# Antibody Fv design against a Psychrobacter phage tail protein

The target was a phage tail protein from Psychrobacter, possibly a single domain of it. All structures and binding outcomes here were predicted computationally, not measured.

Target sequence: MALTKKNTKNAVLGKTQLLSAIASSAMLAPSRLPIKELDADVFVKRMTLGERDEYFEAMKEVKGKGNVEAFIIALVDENNEPLFTLDDIDIVKTIPPVLTDAVILEFNVINRFVIKKPEKKDDTDQPQEDEDLKNS

Starting Fv: VH: QVQLVQSGAEVKKPGSSVKVSCKASGGTFSGLPVSWVRQAPGQGLEWMGGIRPTSGTTNYAQKFQGRVTITADESTSTAYMELSSLRSEDTAVYYCARAHILSSYVLAIWGQGTMVTVSS VL: DIQMTQSPSTLSASVGDRVTITCRASRDISNLLAWYQQKPGKAPKLLIYLADILKSGVPSRFSGSGSGTEFTLTISSLQPDDFATYYCQQANPRYPITFGGGTKVEIK

Binder residues are marked HC (heavy chain) or LC (light chain) and numbered sequentially along each chain; unmarked residues are the target's.

The starting design sat against an acidic helical surface. In CDR-H3, HC I101 lay on E54 and Y55, HC L102 nestled among A58, M59, V62 and E69, and HC R98 formed a salt bridge with E54. LC Y49, I53, K55 and S56 surrounded E61. At the edges, HC S30 and T54 hydrogen-bonded to E51 and E81 respectively, and LC R94 paired with D90.

Each step was compared with the reference, the best design up to that point.

## Step 1: HC I101Q/L102S

HC I101Q/L102S ranked far worse, and no reliable pose emerged. Both CDR-H3 side chains had covered the target's helices, and polar replacements probably could not bury Y55, A58 and M59 as well.

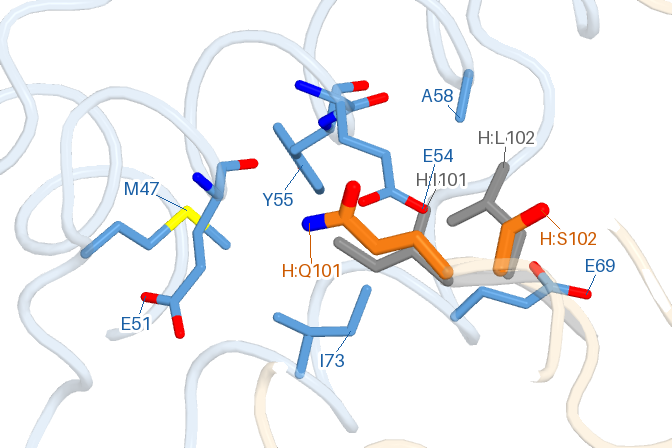
HC I101Q/L102S overlaid on the reference pose near E54, Y55 and A58, with old side chains gray, new ones orange and target residues blue. Throughout, dashed lines are the polar contacts of just the one model drawn; the discussion ignores those that don't recur across predictions.

## Step 2: LC Y49L/R94P

LC Y49L/R94P left the ranking about level. The framework leucine only grazed E61, where tyrosine had hydrogen-bonded, and the CDR-L3 proline gave up the D90 salt bridge. The pose shifted, and new CDR-H1 contacts with K45, T48 and E51 may have compensated.

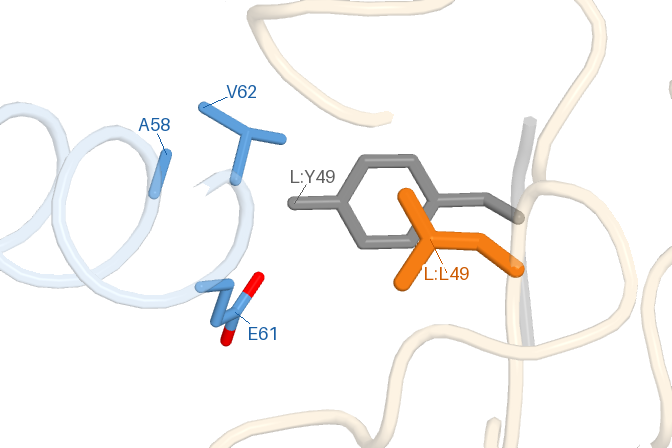
LC Y49L beside A58, E61 and V62.

## Step 3: HC R98K/LC S56E

The design with HC R98K/LC S56E ranked much like the reference. Lysine preserved the E54 salt bridge. The CDR-L2 glutamate traded side-chain hydrogen bonds for like charge near E57 and E61, but its backbone still bonded to E61, perhaps limiting the cost.

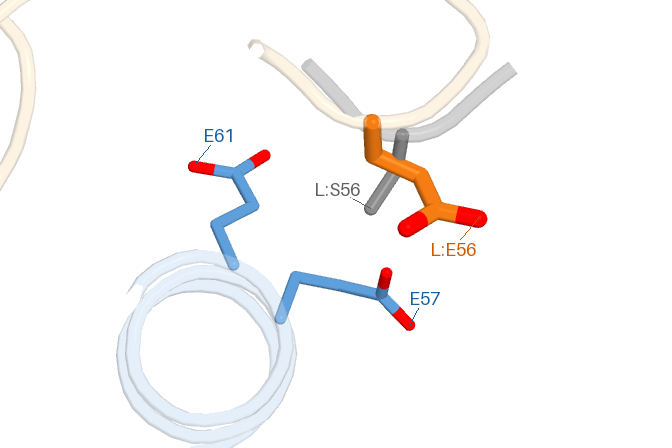
LC S56E beside E57 and E61.

## Step 4: HC S30E/L32F/R52K/L102V

HC S30E/L32F/R52K/L102V made no real difference to the ranking. HC E30 put like charge beside E51 in place of a hydrogen bond, HC F32 settled against E51, and HC K52 remained peripheral. The shorter HC V102 retained only E69. Gains and losses may have cancelled.

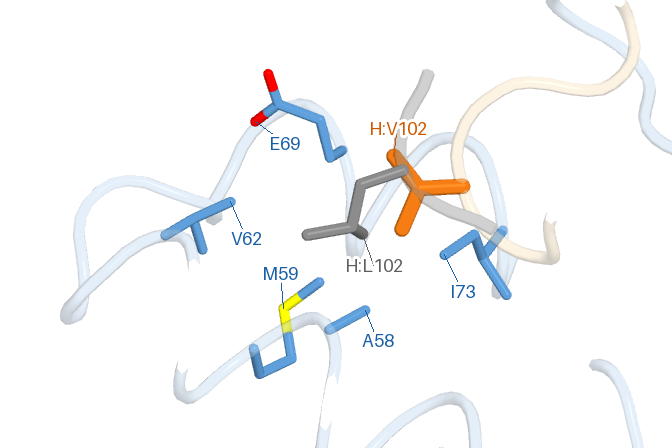
HC L102V among A58, M59, V62, E69 and I73.

## Step 5: HC R52H/LC Y49V

HC R52H/LC Y49V ranked worse. Neither new residue held a steady contact, and the pose moved. HC R52 had only brushed T85, so losing the tyrosine's hold on E61 and V62 seemed the likelier cause, although step 2 had tolerated leucine there.

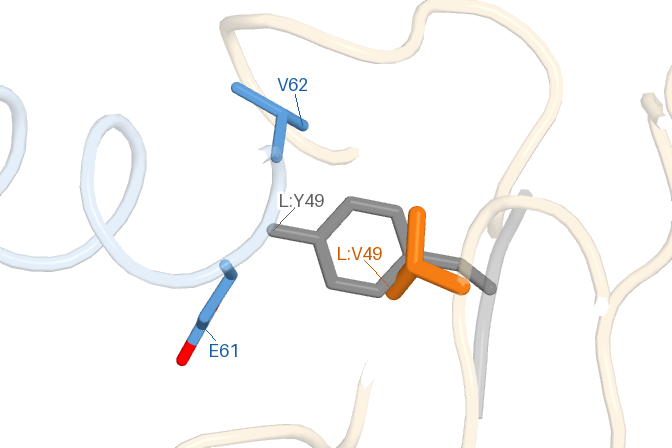
LC Y49V near E61 and V62, with the old binder overlaid on the new pose.

## Step 6: HC S103G/LC Y49R/I53P/R94Y

With HC S103G/LC Y49R/I53P/R94Y, the design ranked far worse and could not be placed with confidence. The changes replaced side chains touching E61, V62 and D90, while glycine and proline may have disturbed CDR-H3 and CDR-L2. No single cause could be separated.

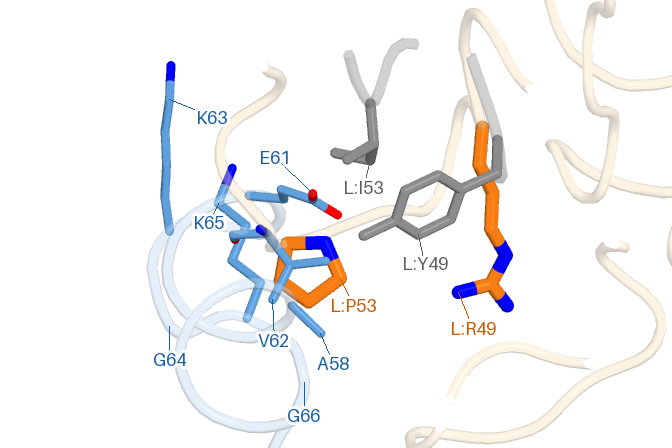
LC Y49R/I53P overlaid on the reference pose near A58, E61 and V62.

## Step 7: HC S104N/LC P93T

The ranking held roughly steady after HC S104N/LC P93T. Asparagine rested on L86, which serine had scarcely reached, while threonine loosened the proline's contact with D87. The LC R94 salt bridge to D90 also disappeared, at no evident net cost.

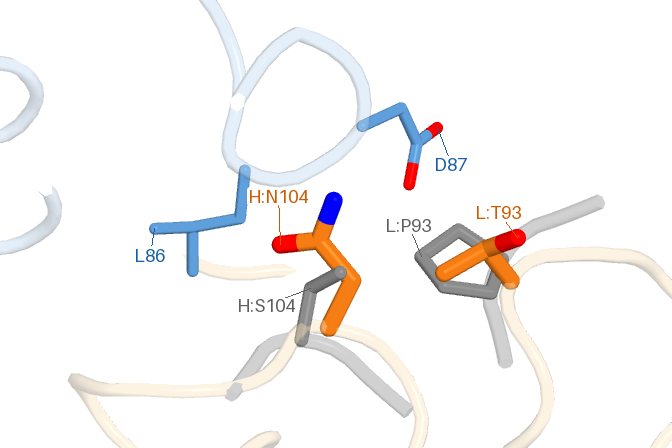
HC S104N/LC P93T beside L86 and D87.

## Step 8: HC L32R/H100R

HC L32R/H100R ranked worse. Both positions had been marginal, and the arginines now formed salt bridges, HC R32 with E69 and HC R100 with E61. However, LC K55 lost its own bridge to E61, and HC L102 and LC I53 left V62. The added charges may have displaced useful contacts.

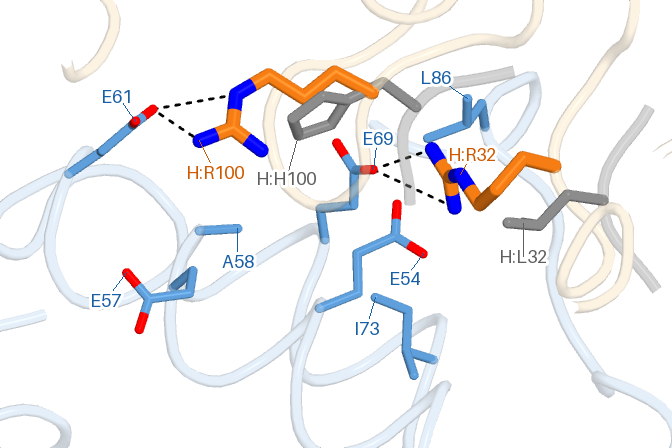
HC L32R/H100R among E54, A58, E61 and E69.

## Step 9: HC I101F/L102R/LC I53T/S56T

HC I101F/L102R/LC I53T/S56T also ranked worse. The pose shifted, with phenylalanine spreading to K45, M47, E51 and I73. Arginine paired with E69 but abandoned A58 and M59, LC T53 lost V62, and LC T56 kept bonding to E61. The wider contact possibly failed to replace the leucine's close hydrophobic fit.

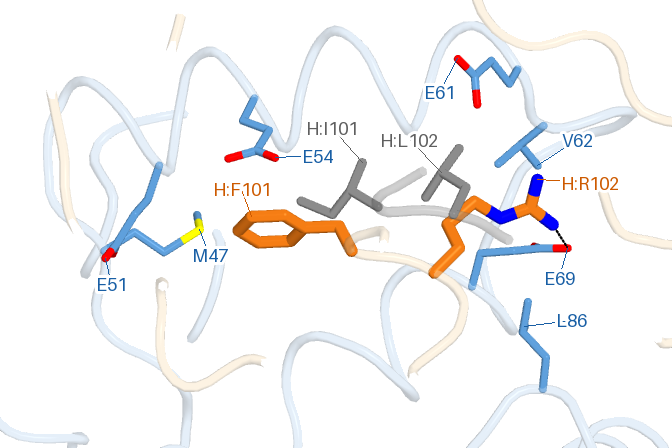
HC I101F/L102R among M47, E51, E54, V62, E69 and L86.

## Step 10: HC T54N/LC Y49E/K55R/R94L

After HC T54N/LC Y49E/K55R/R94L the design ranked far worse, with no trustworthy pose. The original residues had bonded to E81, E61 and D90. Repulsion between LC E49 and the target's E61 was a plausible cause, though it was not tested alone.

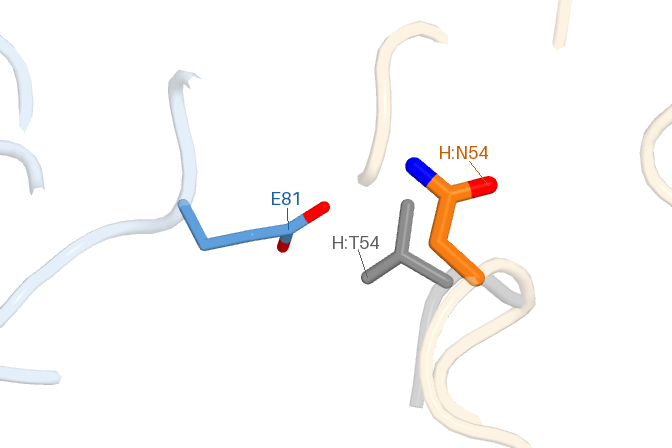
HC T54N overlaid on the reference pose near E81.

## Step 11: HC L32R/S104N

HC L32R/S104N ranked better and became the reference. The new side chains did not explain why: HC R32 sat near the like-charged K45, and HC N104 had no steady partner. Elsewhere, HC L102 exchanged V62 for I73 and LC L50 reached L86. Both changes had appeared earlier, in other combinations, without a gain.

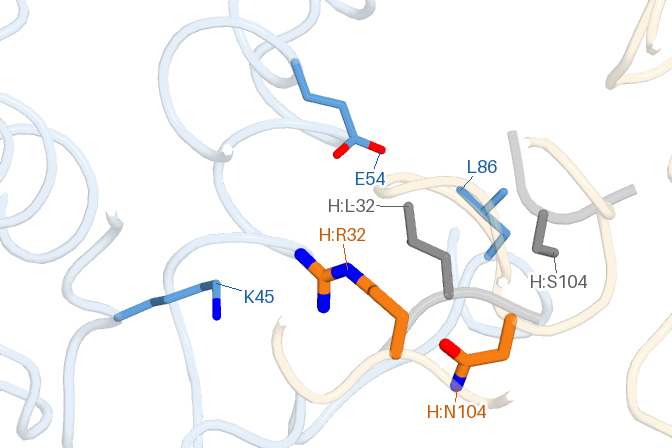
HC L32R/S104N near K45, E54 and L86.

## Step 12: HC R32I/LC K55R

HC R32I/LC K55R ranked better still and was carried forward. Isoleucine removed the positive charge near K45 without making steady contact itself, and arginine maintained the E61 salt bridge. The pose shifted: HC S30 and T54 released E51 and E81, while the HC G27 backbone bonded to T48 and E51, and HC T28 to E54. This reseating of CDR-H1 may have helped, though a similar one in step 2 brought no net gain.

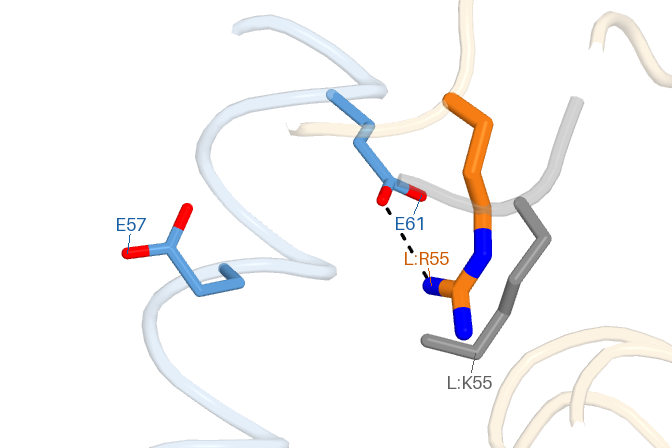
LC K55R beside E57 and E61.

## Step 13: HC I101W/L102R/Y105E/LC S56L

HC I101W/L102R/Y105E/LC S56L ranked far worse and left the pose uncertain. Bulky and charged residues replaced the aliphatic pair on Y55, A58 and M59, probably fitting poorly. Leucine also lacked the hydroxyl that LC S56 had offered E57. HC Y105 had made no steady contact.

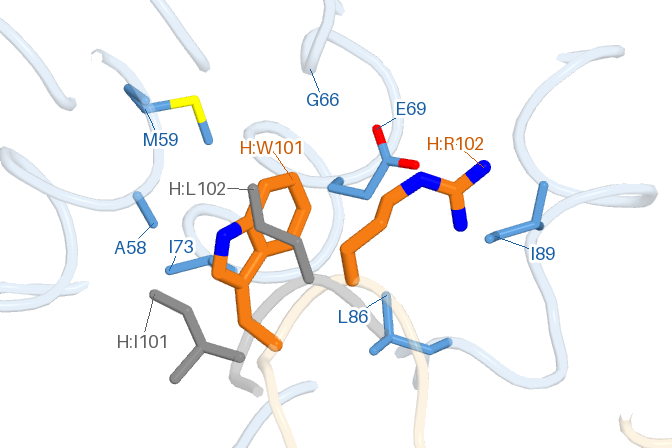
HC I101W/L102R overlaid on the reference pose near A58, M59, E69 and I73.

## Step 14: HC Y105N/LC L32Y/A91S/R94E

The combination HC Y105N/LC L32Y/A91S/R94E ranked better and became the reference. None of these CDR positions touched the target steadily before or after, so direct contacts did not account for the gain. An effect on loop conformation was possible.

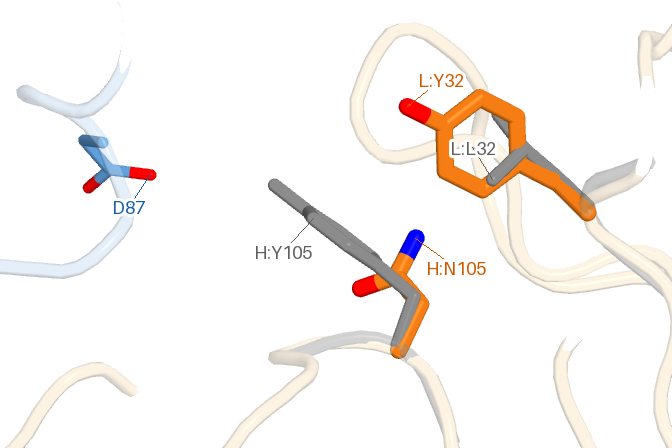
HC Y105N/LC L32Y near D87.

## Step 15: HC F29L/I101L

HC F29L/I101L ranked worse. In the reference, HC F29 lay against K45, E51, E54, Y55 and I73; leucine held none of them. HC L101 lost A58, and the HC G27 and T28 hydrogen bonds vanished. The aromatic ring had probably helped anchor CDR-H1.

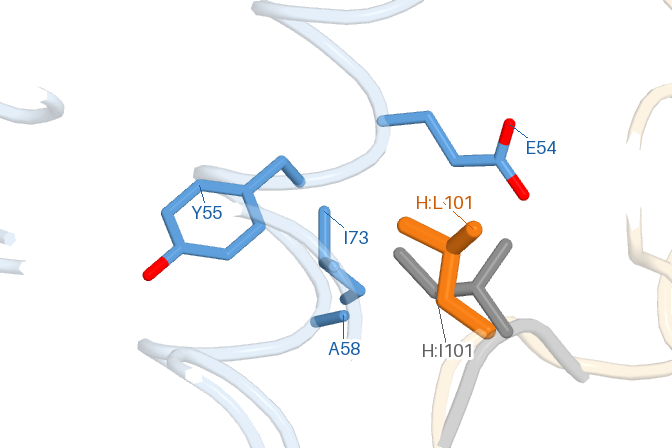
HC I101L among E54, Y55, A58 and I73.

## Step 16: HC F29M/L102P

With HC F29M/L102P the design ranked far worse, and no dependable pose was found. Methionine lacked the flat ring that had rested on Y55 and I73, while proline probably constrained CDR-H3 and fell short of M59 and V62.

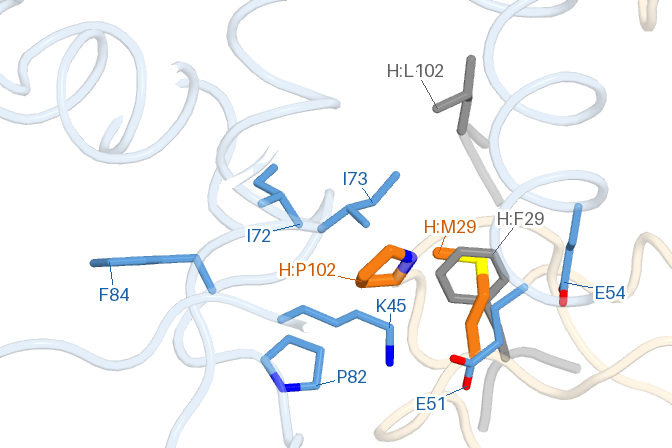
HC F29M/L102P overlaid on the reference pose near K45, E51, E54 and I73.

## Final design

The step 14 design was the best overall and ranked far better than the start, with a confidently predicted interface. It carried HC L32I/S104N/Y105N and LC L32Y/K55R/A91S/R94E.

Final Fv: VH: QVQLVQSGAEVKKPGSSVKVSCKASGGTFSGIPVSWVRQAPGQGLEWMGGIRPTSGTTNYAQKFQGRVTITADESTSTAYMELSSLRSEDTAVYYCARAHILSNNVLAIWGQGTMVTVSS VL: DIQMTQSPSTLSASVGDRVTITCRASRDISNYLAWYQQKPGKAPKLLIYLADILRSGVPSRFSGSGSGTEFTLTISSLQPDDFATYYCQQSNPEYPITFGGGTKVEIK

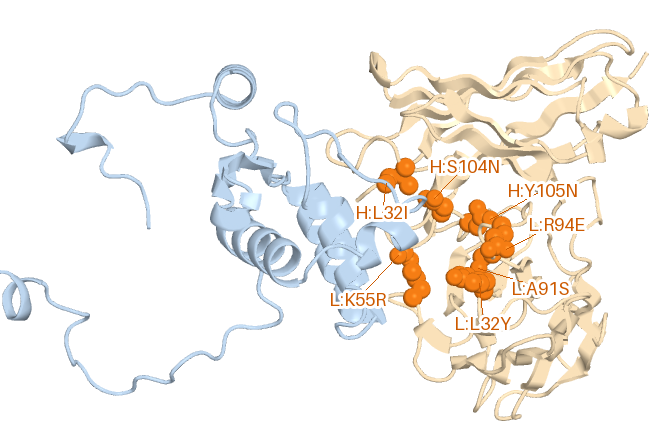
The final complex, with the target pale blue, the binder pale orange and side chains that differ from the start as orange spheres.

## What the predictions favored

The predictions favored a hydrophobic center: aromatic HC F29 against Y55 and I73, HC I101 on E54, Y55 and A58, and HC L102 on A58, M59, V62 and E69. Every variant that altered HC F29 or I101 ranked worse, and valine was the only tolerated replacement for HC L102, though changes always came in groups.

Around this center, the acidic surface suited cations and hydrogen-bond donors. HC R98 and T28 met E54, while LC Y49, R55 and S56 and HC H100 engaged E61, with LC I53 covering V62. HC R52 and N104 reached D87, and the HC G27 backbone held T48 and E51.

The predictions argued against polar, charged, oversized or proline residues at the CDR-H3 tip (HC 101 and 102), charge at LC 49, and extra arginines that displaced existing contacts. The early contacts with E81 and D90 appeared dispensable, and the improvements came with the central side chains left intact.